# Fitting a minibinder to a spider toxin

How can one small protein cover exposed hydrophobic side chains while also satisfying the charges and backbone groups around them? That is the problem posed by this site on DELTA-miturgitoxin-Cp3a, from the spider Cheiracanthium punctorium.

Target sequence: TCVPRDGDCTENRKACCRSKIFQDRCQCRKVSQDKVACSCKQPYWLMKIEEILGDIPEKPKPVEGKCVKKHHDCSQRKNDCCPGSMENYTCKCYNTLEEGAKESEICGCVSKADHQILAQGFRYVKRLHDL

Starting binder, 94 residues forming three helices: SIIEELIRLLKKFIELLKEFIKNALGMTGEMKKFIKQIIKIYEENLKKLKKAKKKGVDSEKYKDEYKSMKKKVKKLQELVKDVKEENKEEKELQ

Backbone model:
């Protein structure tokens, strides 16, 4: 069987469990002069690439204006995203799960590229290993 | 002009994404396929932008997109640098 998250992979650097999206990385740390301890950790690039590719709306703002600006909360005006110069922005909603938290919904004016990465739920589904 | 700079940045961003999928350790084929789909979207945007430049569209129209892409390129450059370094270190351990 594969080595689960945080499990000891010192004796087999390639044994960490994998999902459809990534395999955990066996990361080693010196614990003494001649000894290393290695454990399986989520690849650091996963959250970073999602941040780069998927601009998600920040905090809700009071919304008064002719249209909802790109990357702003559109939960109250789902058909009113402002047009973009290069890309079309449409209101998309995503379910989130945080740290054993209740499901919640966040909606934002997002581009097609934003939607592709955000639909995978990487950013908002941090504890699921079968992405 | 702003549109010319945006074209340059978008080309760079696409190149960086390709380098990212080459070098990121632990990335599965399914994730690479997904990133390649995103690359196609940006390539279509690049084509539209080149058309707009030929038509002489007001470059100021793209100011916000330029600022956004500049930030994305900076962040992705840093990430690509880090994944290449990790890849090199992993090969040295083997």
């Amino acid at each position: 069987t594969c080595v689960p998250r945080d499990g000891d992979c010192t004796e087999n650097r390639k044994a960490c469990c994998r999902s459809k999206i990534f395999q955990d990385r066996c990361q080693c740390r010196k614990v003494s002069q001649d000894k290393v301890a290695c454990s399986c950790k989520q690849p650091y690039w996963l959250m970073k690439i999602e941040e780069i590719l998927g601009d998600i709306p920040e905090k809700p703002k009071p919304v008064e204006g002719k249209c909802v600006k790109k990357h702003h909360d559109c939960s109250q005006r789902k058909n009113d995203c402002c047009p973009g110069s290069m890309e079309n922005y449409t209101c998309k909603c995503y379910n989130t799960l945080e740290e054993g938290a209740k499901e919640s919904e966040i909606c934002g004016c997002v581009s097609k590229a934003d939607h592709q990465i955000l639909a995978q739920g990487f950013r908002y589904v941090k504890r699921l290993h079968d992405l | 002009s702003i549109i010319e700079e945006l074209i340059r940045l978008l080309k760079k961003f696409i190149e960086l994404l390709k380098e990212f999928i080459k070098n990121a350790l632990g990335m599965t084929g399914e994730m690479k396929k997904f990133i390649k789909q995103i690359i196609k979207i940006y390539e279509e945007n690049l084509k539209k932008l080149k058309k707009a430049k030929k038509k002489g569209v007001d470059s100021e129209k793209y100011k916000d997109e330029y600022k956004s892409m500049k930030k994305k390129v900076k962040k992705l450059q840093e990430l690509v640098k880090d994944v290449k370094e990790e890849n090199k270190e992993e090969k040295e351990l083997q």

All structures and binding effects described here are predicted, not measured. Each mutant is made from, and compared with, the best binder so far, called the working design. Residues belong to the binder unless marked as the target's.

## Methionine 31 to glutamine, asparagine 45 to phenylalanine, glutamate 90 to glutamine

In helix 2, Met31 nestles against target Ile21, Trp45 and Phe122, and Asn45 hydrogen-bonds to target Glu87. In helix 3, Glu90 pairs with target Arg25. Are these mutations expected to increase affinity?

No, a decrease is expected, so they are dropped. The binder shifts, Gln31 leaves the target's Trp45 and Phe122, Phe45 finds no lasting partner, and Gln90 loses the salt bridge. Lost hydrophobic cover may contribute, but no mutation is isolated.

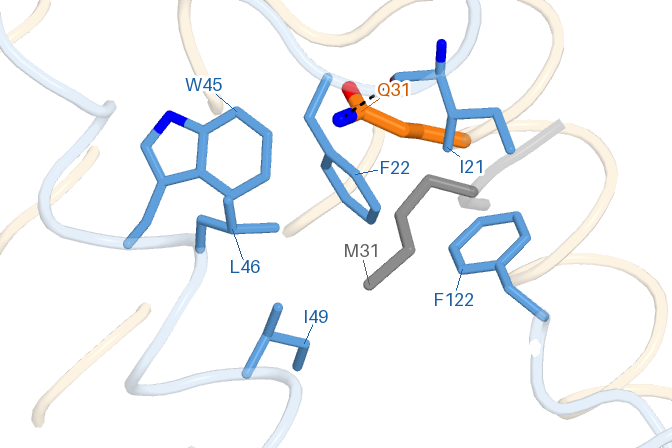
Methionine 31 to glutamine near target Ile21, Trp45 and Phe122, with the old side chain gray, the new orange and the target blue. Only one of the repeated predictions is pictured each time, with dashes for its possible hydrogen bonds; the description keeps to bonds found in a majority of the models.

## Glutamate 90 to aspartate, leucine 93 to aspartate

Near the end of helix 3, Glu90 forms a salt bridge with target Arg25 and Leu93 grazes target Arg13. What do these mutations do to affinity?

Nothing meaningful: predicted affinity holds steady, and the working design stays. Asp90 preserves the bridge, and although Asp93 has no stable contact, there is apparently little to lose there.

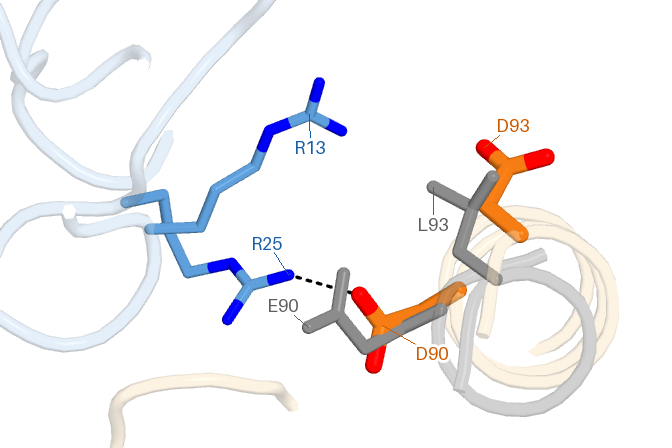
Glutamate 90 and leucine 93, each to aspartate, near target Arg13 and Arg25.

## Tyrosine 62 to phenylalanine, glutamate 65 to aspartate

In helix 3, Tyr62 rests on target Ser85, while Glu65 pairs with target Lys70 and touches target Met86. Is binding diminished in this mutant?

No, it is predicted to be enhanced, and this becomes the working design. Phe62 now also reaches target Met86, and Asp65 keeps the salt bridge while hydrogen-bonding to that methionine's backbone. Together, the smaller side chains probably fit this target loop more closely.

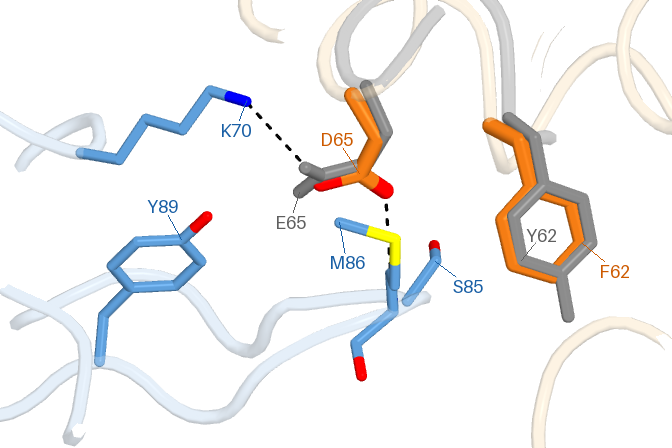
Tyrosine 62 to phenylalanine and glutamate 65 to aspartate, near target Lys70, Ser85 and Met86.

## Isoleucine 41 to threonine, leucine 76 to methionine

Ile41 in helix 2 lies against target Lys112 and Ala113, and Leu76 in helix 3 against target Ile52. Would these mutations hurt binding?

No, the prediction shows no real effect, and neither is kept. Thr41 retains its packing and hydrogen-bonds to target Gln116, while Met76 extends to target Ile49. Gln37 loses its own bond to target Gln116, so gains and losses may cancel.

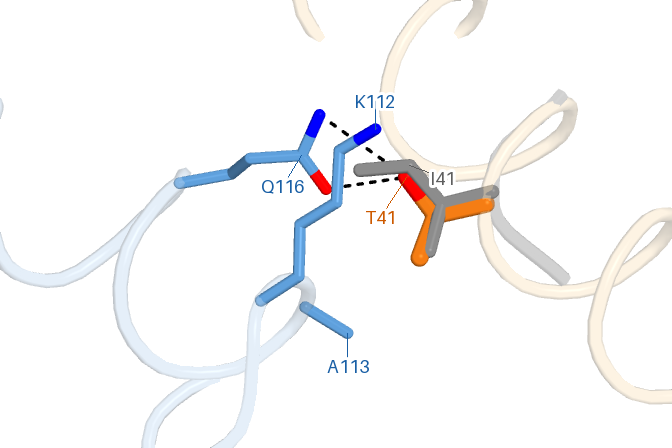
Isoleucine 41 to threonine, near target Lys112, Ala113 and Gln116.

## Serine 68 to aspartate, lysine 75 to methionine, leucine 76 to methionine

Along helix 3, Ser68 hydrogen-bonds to target Lys70, Lys75 pairs with target Glu51, and both Lys75 and Leu76 touch target Ile52. Is this mutant likely to gain or lose affinity?

Likely neither: modelled affinity holds, and the working design is unchanged. Asp68 forms a salt bridge with target Lys70, Met75 merely leans on its old partners, and Met76 adds target Ile49. Trading one charge pair for another may leave little net benefit.

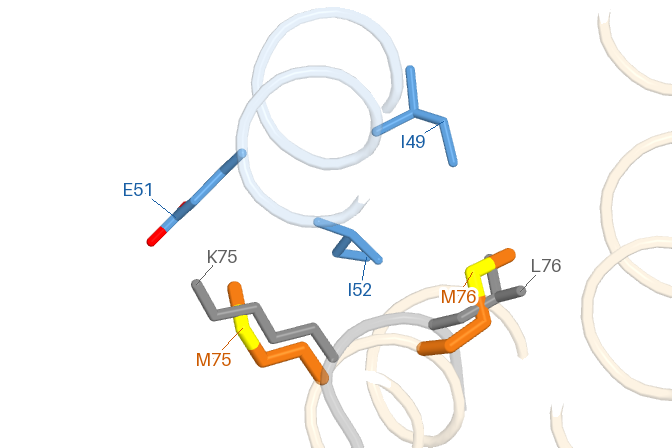
Lysine 75 and leucine 76, each to methionine, near target Ile49, Glu51 and Ile52.

## Threonine 28 to isoleucine, glutamate 30 to glutamine

Thr28, in the loop before helix 2, hydrogen-bonds to the backbone of target Lys20 and Ile21. Nearby Glu30 touches the same lysine. Do these mutations bring stronger binding than the working design's?

No, predicted binding weakens sharply, and the mutant is discarded. It cannot be placed reliably on the target. Isoleucine lacks threonine's hydroxyl, so lost hydrogen bonding is a plausible cause, though Gln30 may contribute.

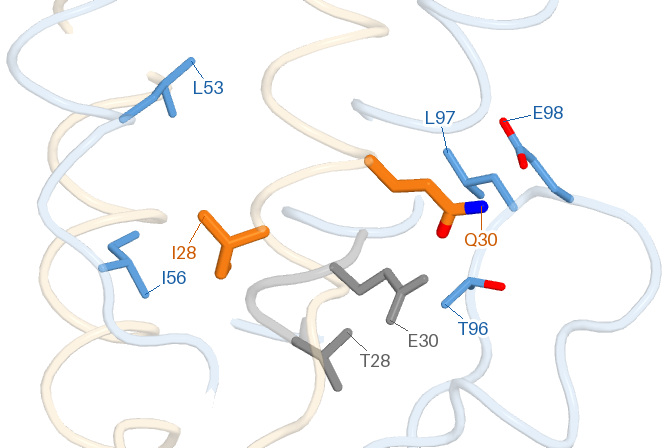
Threonine 28 to isoleucine and glutamate 30 to glutamine, with the old binder laid onto the new pose near target Leu53, Ile56 and Leu97.

## Glycine 26 to isoleucine, isoleucine 38 to asparagine, lysine 72 to asparagine

The loop's Gly26 bonds backbone to backbone with target Gln23. Ile38 in helix 2 covers target Leu53, Gln116 and Ile117, while Lys72 in helix 3 engages target Asp114 and the target's Ile52 backbone. Is an increase in affinity expected?

No, a large decrease is expected, and the mutations are dropped. No dependable binding arrangement emerges. Crowding the loop, making a hydrophobic contact polar and removing a salt bridge could each be responsible.

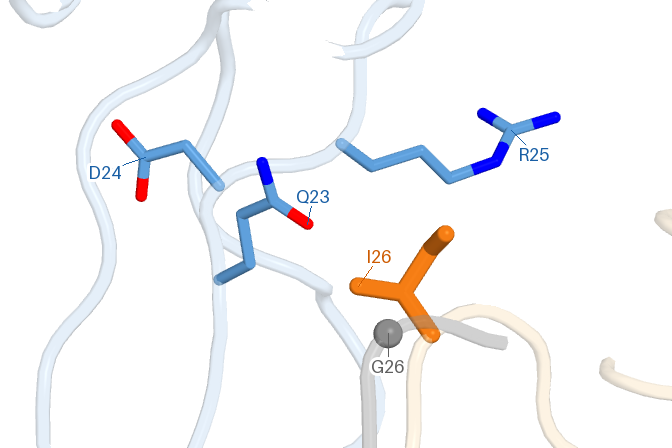
Glycine 26 to isoleucine, near target Gln23, Asp24 and Arg25.

## Isoleucine 35 to leucine, asparagine 45 to glutamine

In helix 2, Ile35 only brushes target Ile49 and Leu53, while Asn45 touches target Met86 and hydrogen-bonds to target Glu87. What happens to affinity?

It is predicted to hold steady, so the working design stands. Both new side chains make only glancing contact. Lys48 gains a salt bridge with target Glu87, perhaps compensating for the lost hydrogen bond.

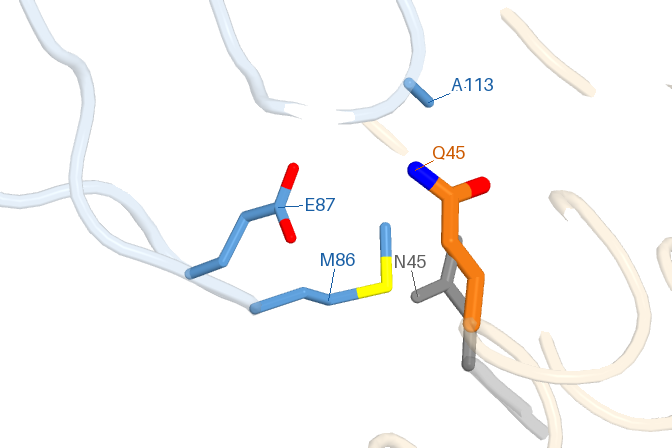
Asparagine 45 to glutamine, near target Met86, Glu87 and Ala113.

## Leucine 6 to tyrosine, isoleucine 41 to asparagine

Leu6 in helix 1 meets target Met86, and Ile41 meets target Lys112 and Ala113. Is binding diminished in this mutant?

Probably, according to the prediction, and it is set aside. Tyr6 hardly reaches target Met86. Asn41 hydrogen-bonds to target Gln116 but loses the packing that threonine preserves, suggesting that a polar bond may not make up for looser contact.

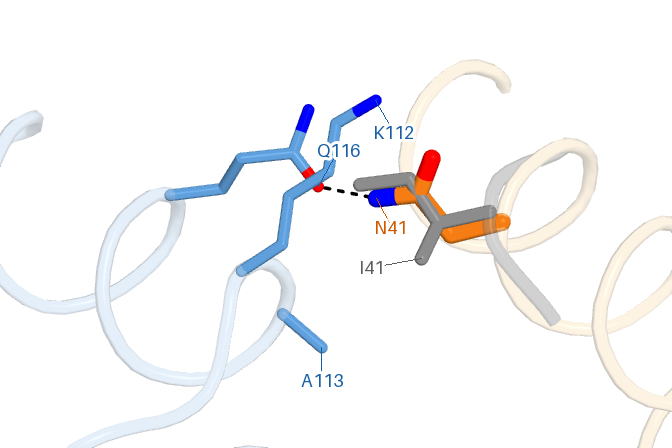
Isoleucine 41 to asparagine, near target Lys112, Ala113 and Gln116.

## Phenylalanine 34 to isoleucine, leucine 49 to alanine, serine 68 to aspartate

In helix 2, Phe34 spans target Gln116, Ile117 and Gln120, and Leu49 touches target Met86. Ser68 hydrogen-bonds to target Lys70. Would these mutations hurt binding?

No, they are actually predicted to help, and all join the working design. Ile34 keeps only target Gln120, Ala49 loses contact, and Asp68 forms a salt bridge with target Lys70. That bridge also appears in an earlier neutral mutant, so the contacts do not readily explain the gain.

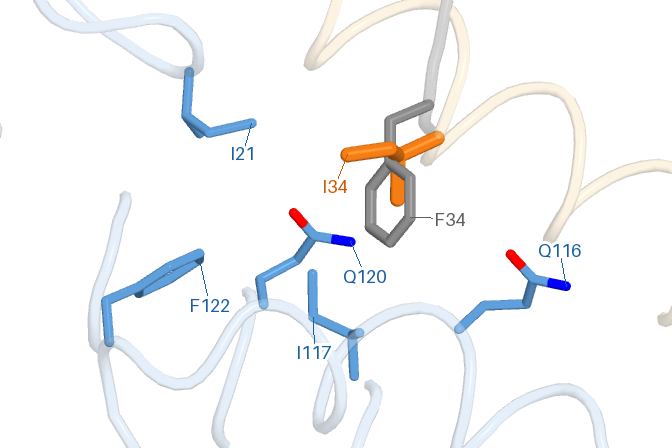
Phenylalanine 34 to isoleucine, near target Gln116, Ile117 and Gln120.

## Tyrosine 42 to lysine, leucine 76 to methionine

Tyr42 in helix 2 sits against target Ala113, and Leu76 against target Ile52. Is affinity likely to rise or fall?

Neither is predicted, and the mutations are left behind. Lys42 pairs with target Glu87 and Met76 again adds target Ile49. Lost hydrogen bonds at Lys72 and Asp82 may offset these additions.

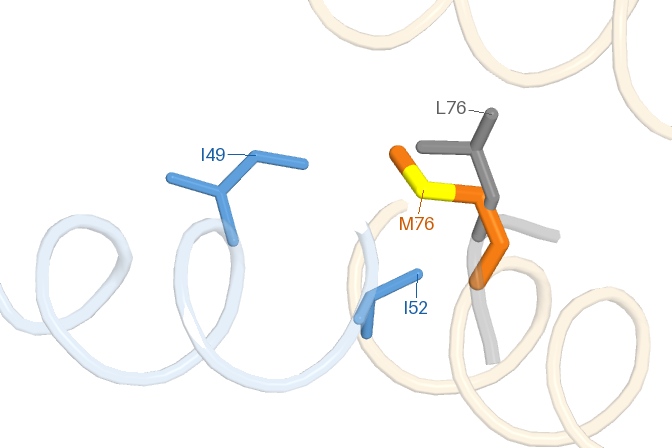
Leucine 76 to methionine, near target Ile49 and Ile52.

## Phenylalanine 13 to aspartate, threonine 28 to tyrosine, phenylalanine 62 to leucine

Phe13 in helix 1 covers target Ile52 and Leu53, Thr28 grips the target backbone at Lys20 and Ile21, and Phe62 touches target Ser85. Does stronger binding result?

No, computed binding weakens, and the working design stays. Asp13 loses contact, Tyr28 lies against target Arg18 and Phe22 without threonine's hydrogen bonds, and Leu62 moves to target Met86. A charge facing hydrophobic residues and a bulky ring in the loop are both plausible costs.

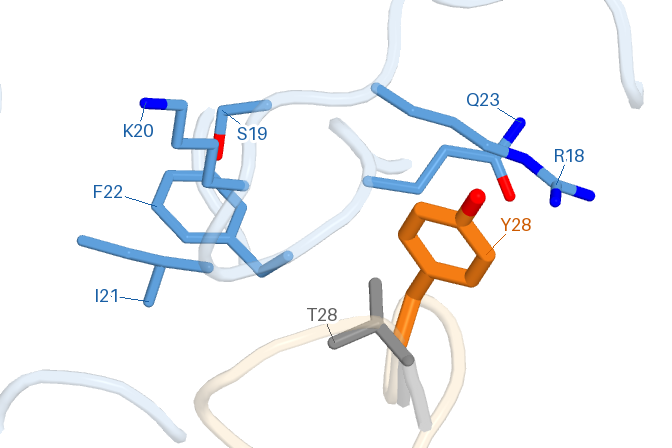
Threonine 28 to tyrosine, near target Arg18, Lys20, Ile21 and Phe22.

## Methionine 31 to isoleucine, asparagine 45 to phenylalanine, phenylalanine 62 to threonine

Met31 touches target Ile21 and Trp45, Asn45 engages target Met86 and Glu87, and Phe62 rests on target Ser85. Are these mutations expected to raise affinity?

No, a decrease is expected, and none is kept. Ile31 and Phe45 retain their neighbors, but Phe45 loses the hydrogen bond to target Glu87, and Thr62 only skims the same target loop. A looser hold on that loop may explain the decline.

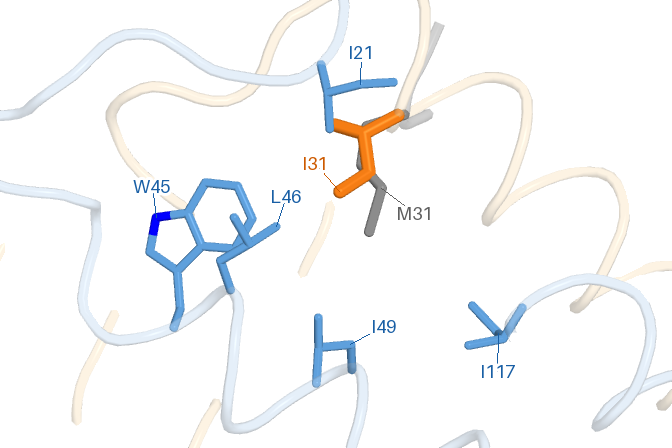
Methionine 31 to isoleucine, near target Ile21 and Trp45.

## Leucine 25 to tryptophan, lysine 75 to asparagine

The loop's Leu25 leans on target Arg25, and its backbone hydrogen-bonds to target Trp45. Lys75 touches target Ile52. What do these mutations do to affinity?

They raise predicted affinity slightly and enter the working design. Trp25 keeps leucine's contacts and adds target Gln23, while Asn75 still touches target Ile52. The broader ring may help, although contacts also rearrange along helix 3.

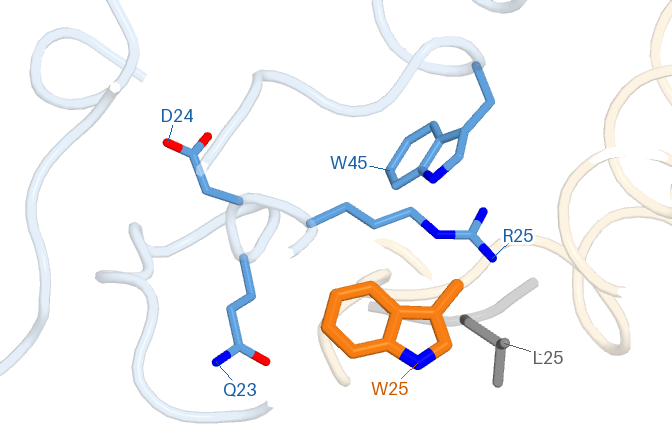
Leucine 25 to tryptophan, near target Gln23, Arg25 and Trp45.

## Leucine 17 to methionine, isoleucine 41 to glutamine

Leu17 in helix 1 grazes target Ile49 and Leu53, and Ile41 lies against target Lys112 and Ala113. Is binding diminished in this mutant?

No, predicted binding is about the same, and the working design is retained. Met17 settles against target Leu53, while Gln41 keeps target Ala113 and hydrogen-bonds to target Glu87. Asp65 loses its salt bridge, possibly cancelling the gains.

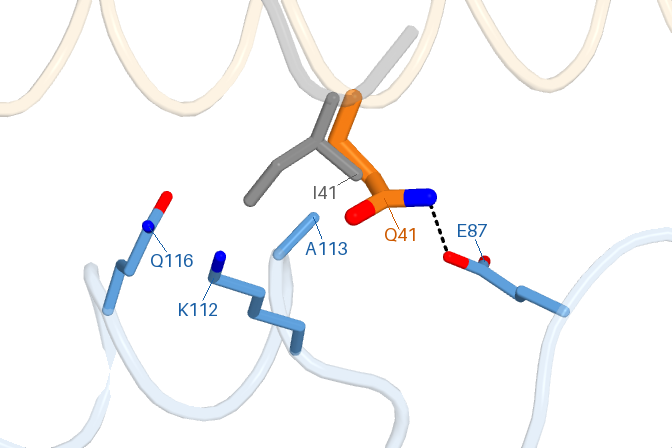
Isoleucine 41 to glutamine, near target Glu87, Lys112 and Ala113.

## What this target wants from a binder

The best design overall is predicted to bind far better than the start. Its mutations install Trp25, Ile34, Ala49, Phe62, Asp65, Asp68 and Asn75.

Final sequence: SIIEELIRLLKKFIELLKEFIKNAWGMTGEMKKIIKQIIKIYEENLKKAKKAKKKGVDSEKFKDDYKDMKKKVKNLQELVKDVKEENKEEKELQ

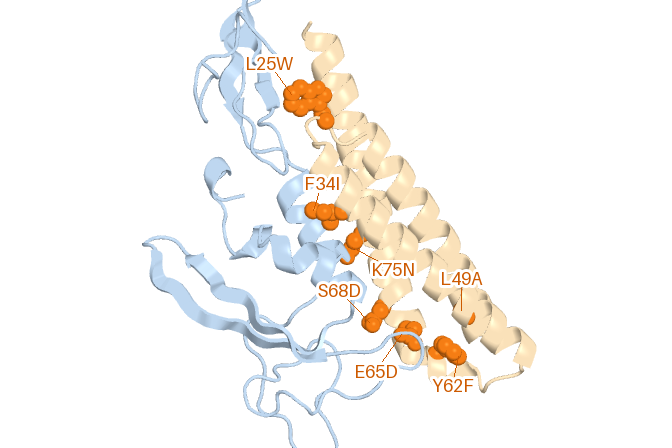
The final complex, with the target pale blue, the binder pale orange and the mutated side chains as orange spheres.

The predictions favor hydrophobic cover for target Trp45, Ile49, Ile52 and Leu53, supplied here by Phe13, Phe20, Met31, Ile38, Leu76 and Leu79. They also favor a loop that hydrogen-bonds to the target backbone through small Gly26 and hydroxyl-bearing Thr28, with room for a large ring at position 25. In helix 3, the preferred combination sets Phe62 against target Ser85 and Met86, with short acids at positions 65 and 68 facing target Lys70.

Position 41 appears to tolerate polar side chains that preserve some packing, and extra contact from Met76 brings no evident gain. Because the mutations come in groups, individual blame is uncertain, but the predictions favor avoiding bulky replacements at positions 26 and 28, polar ones at 13, 31 and 38, and phenylalanine at 45.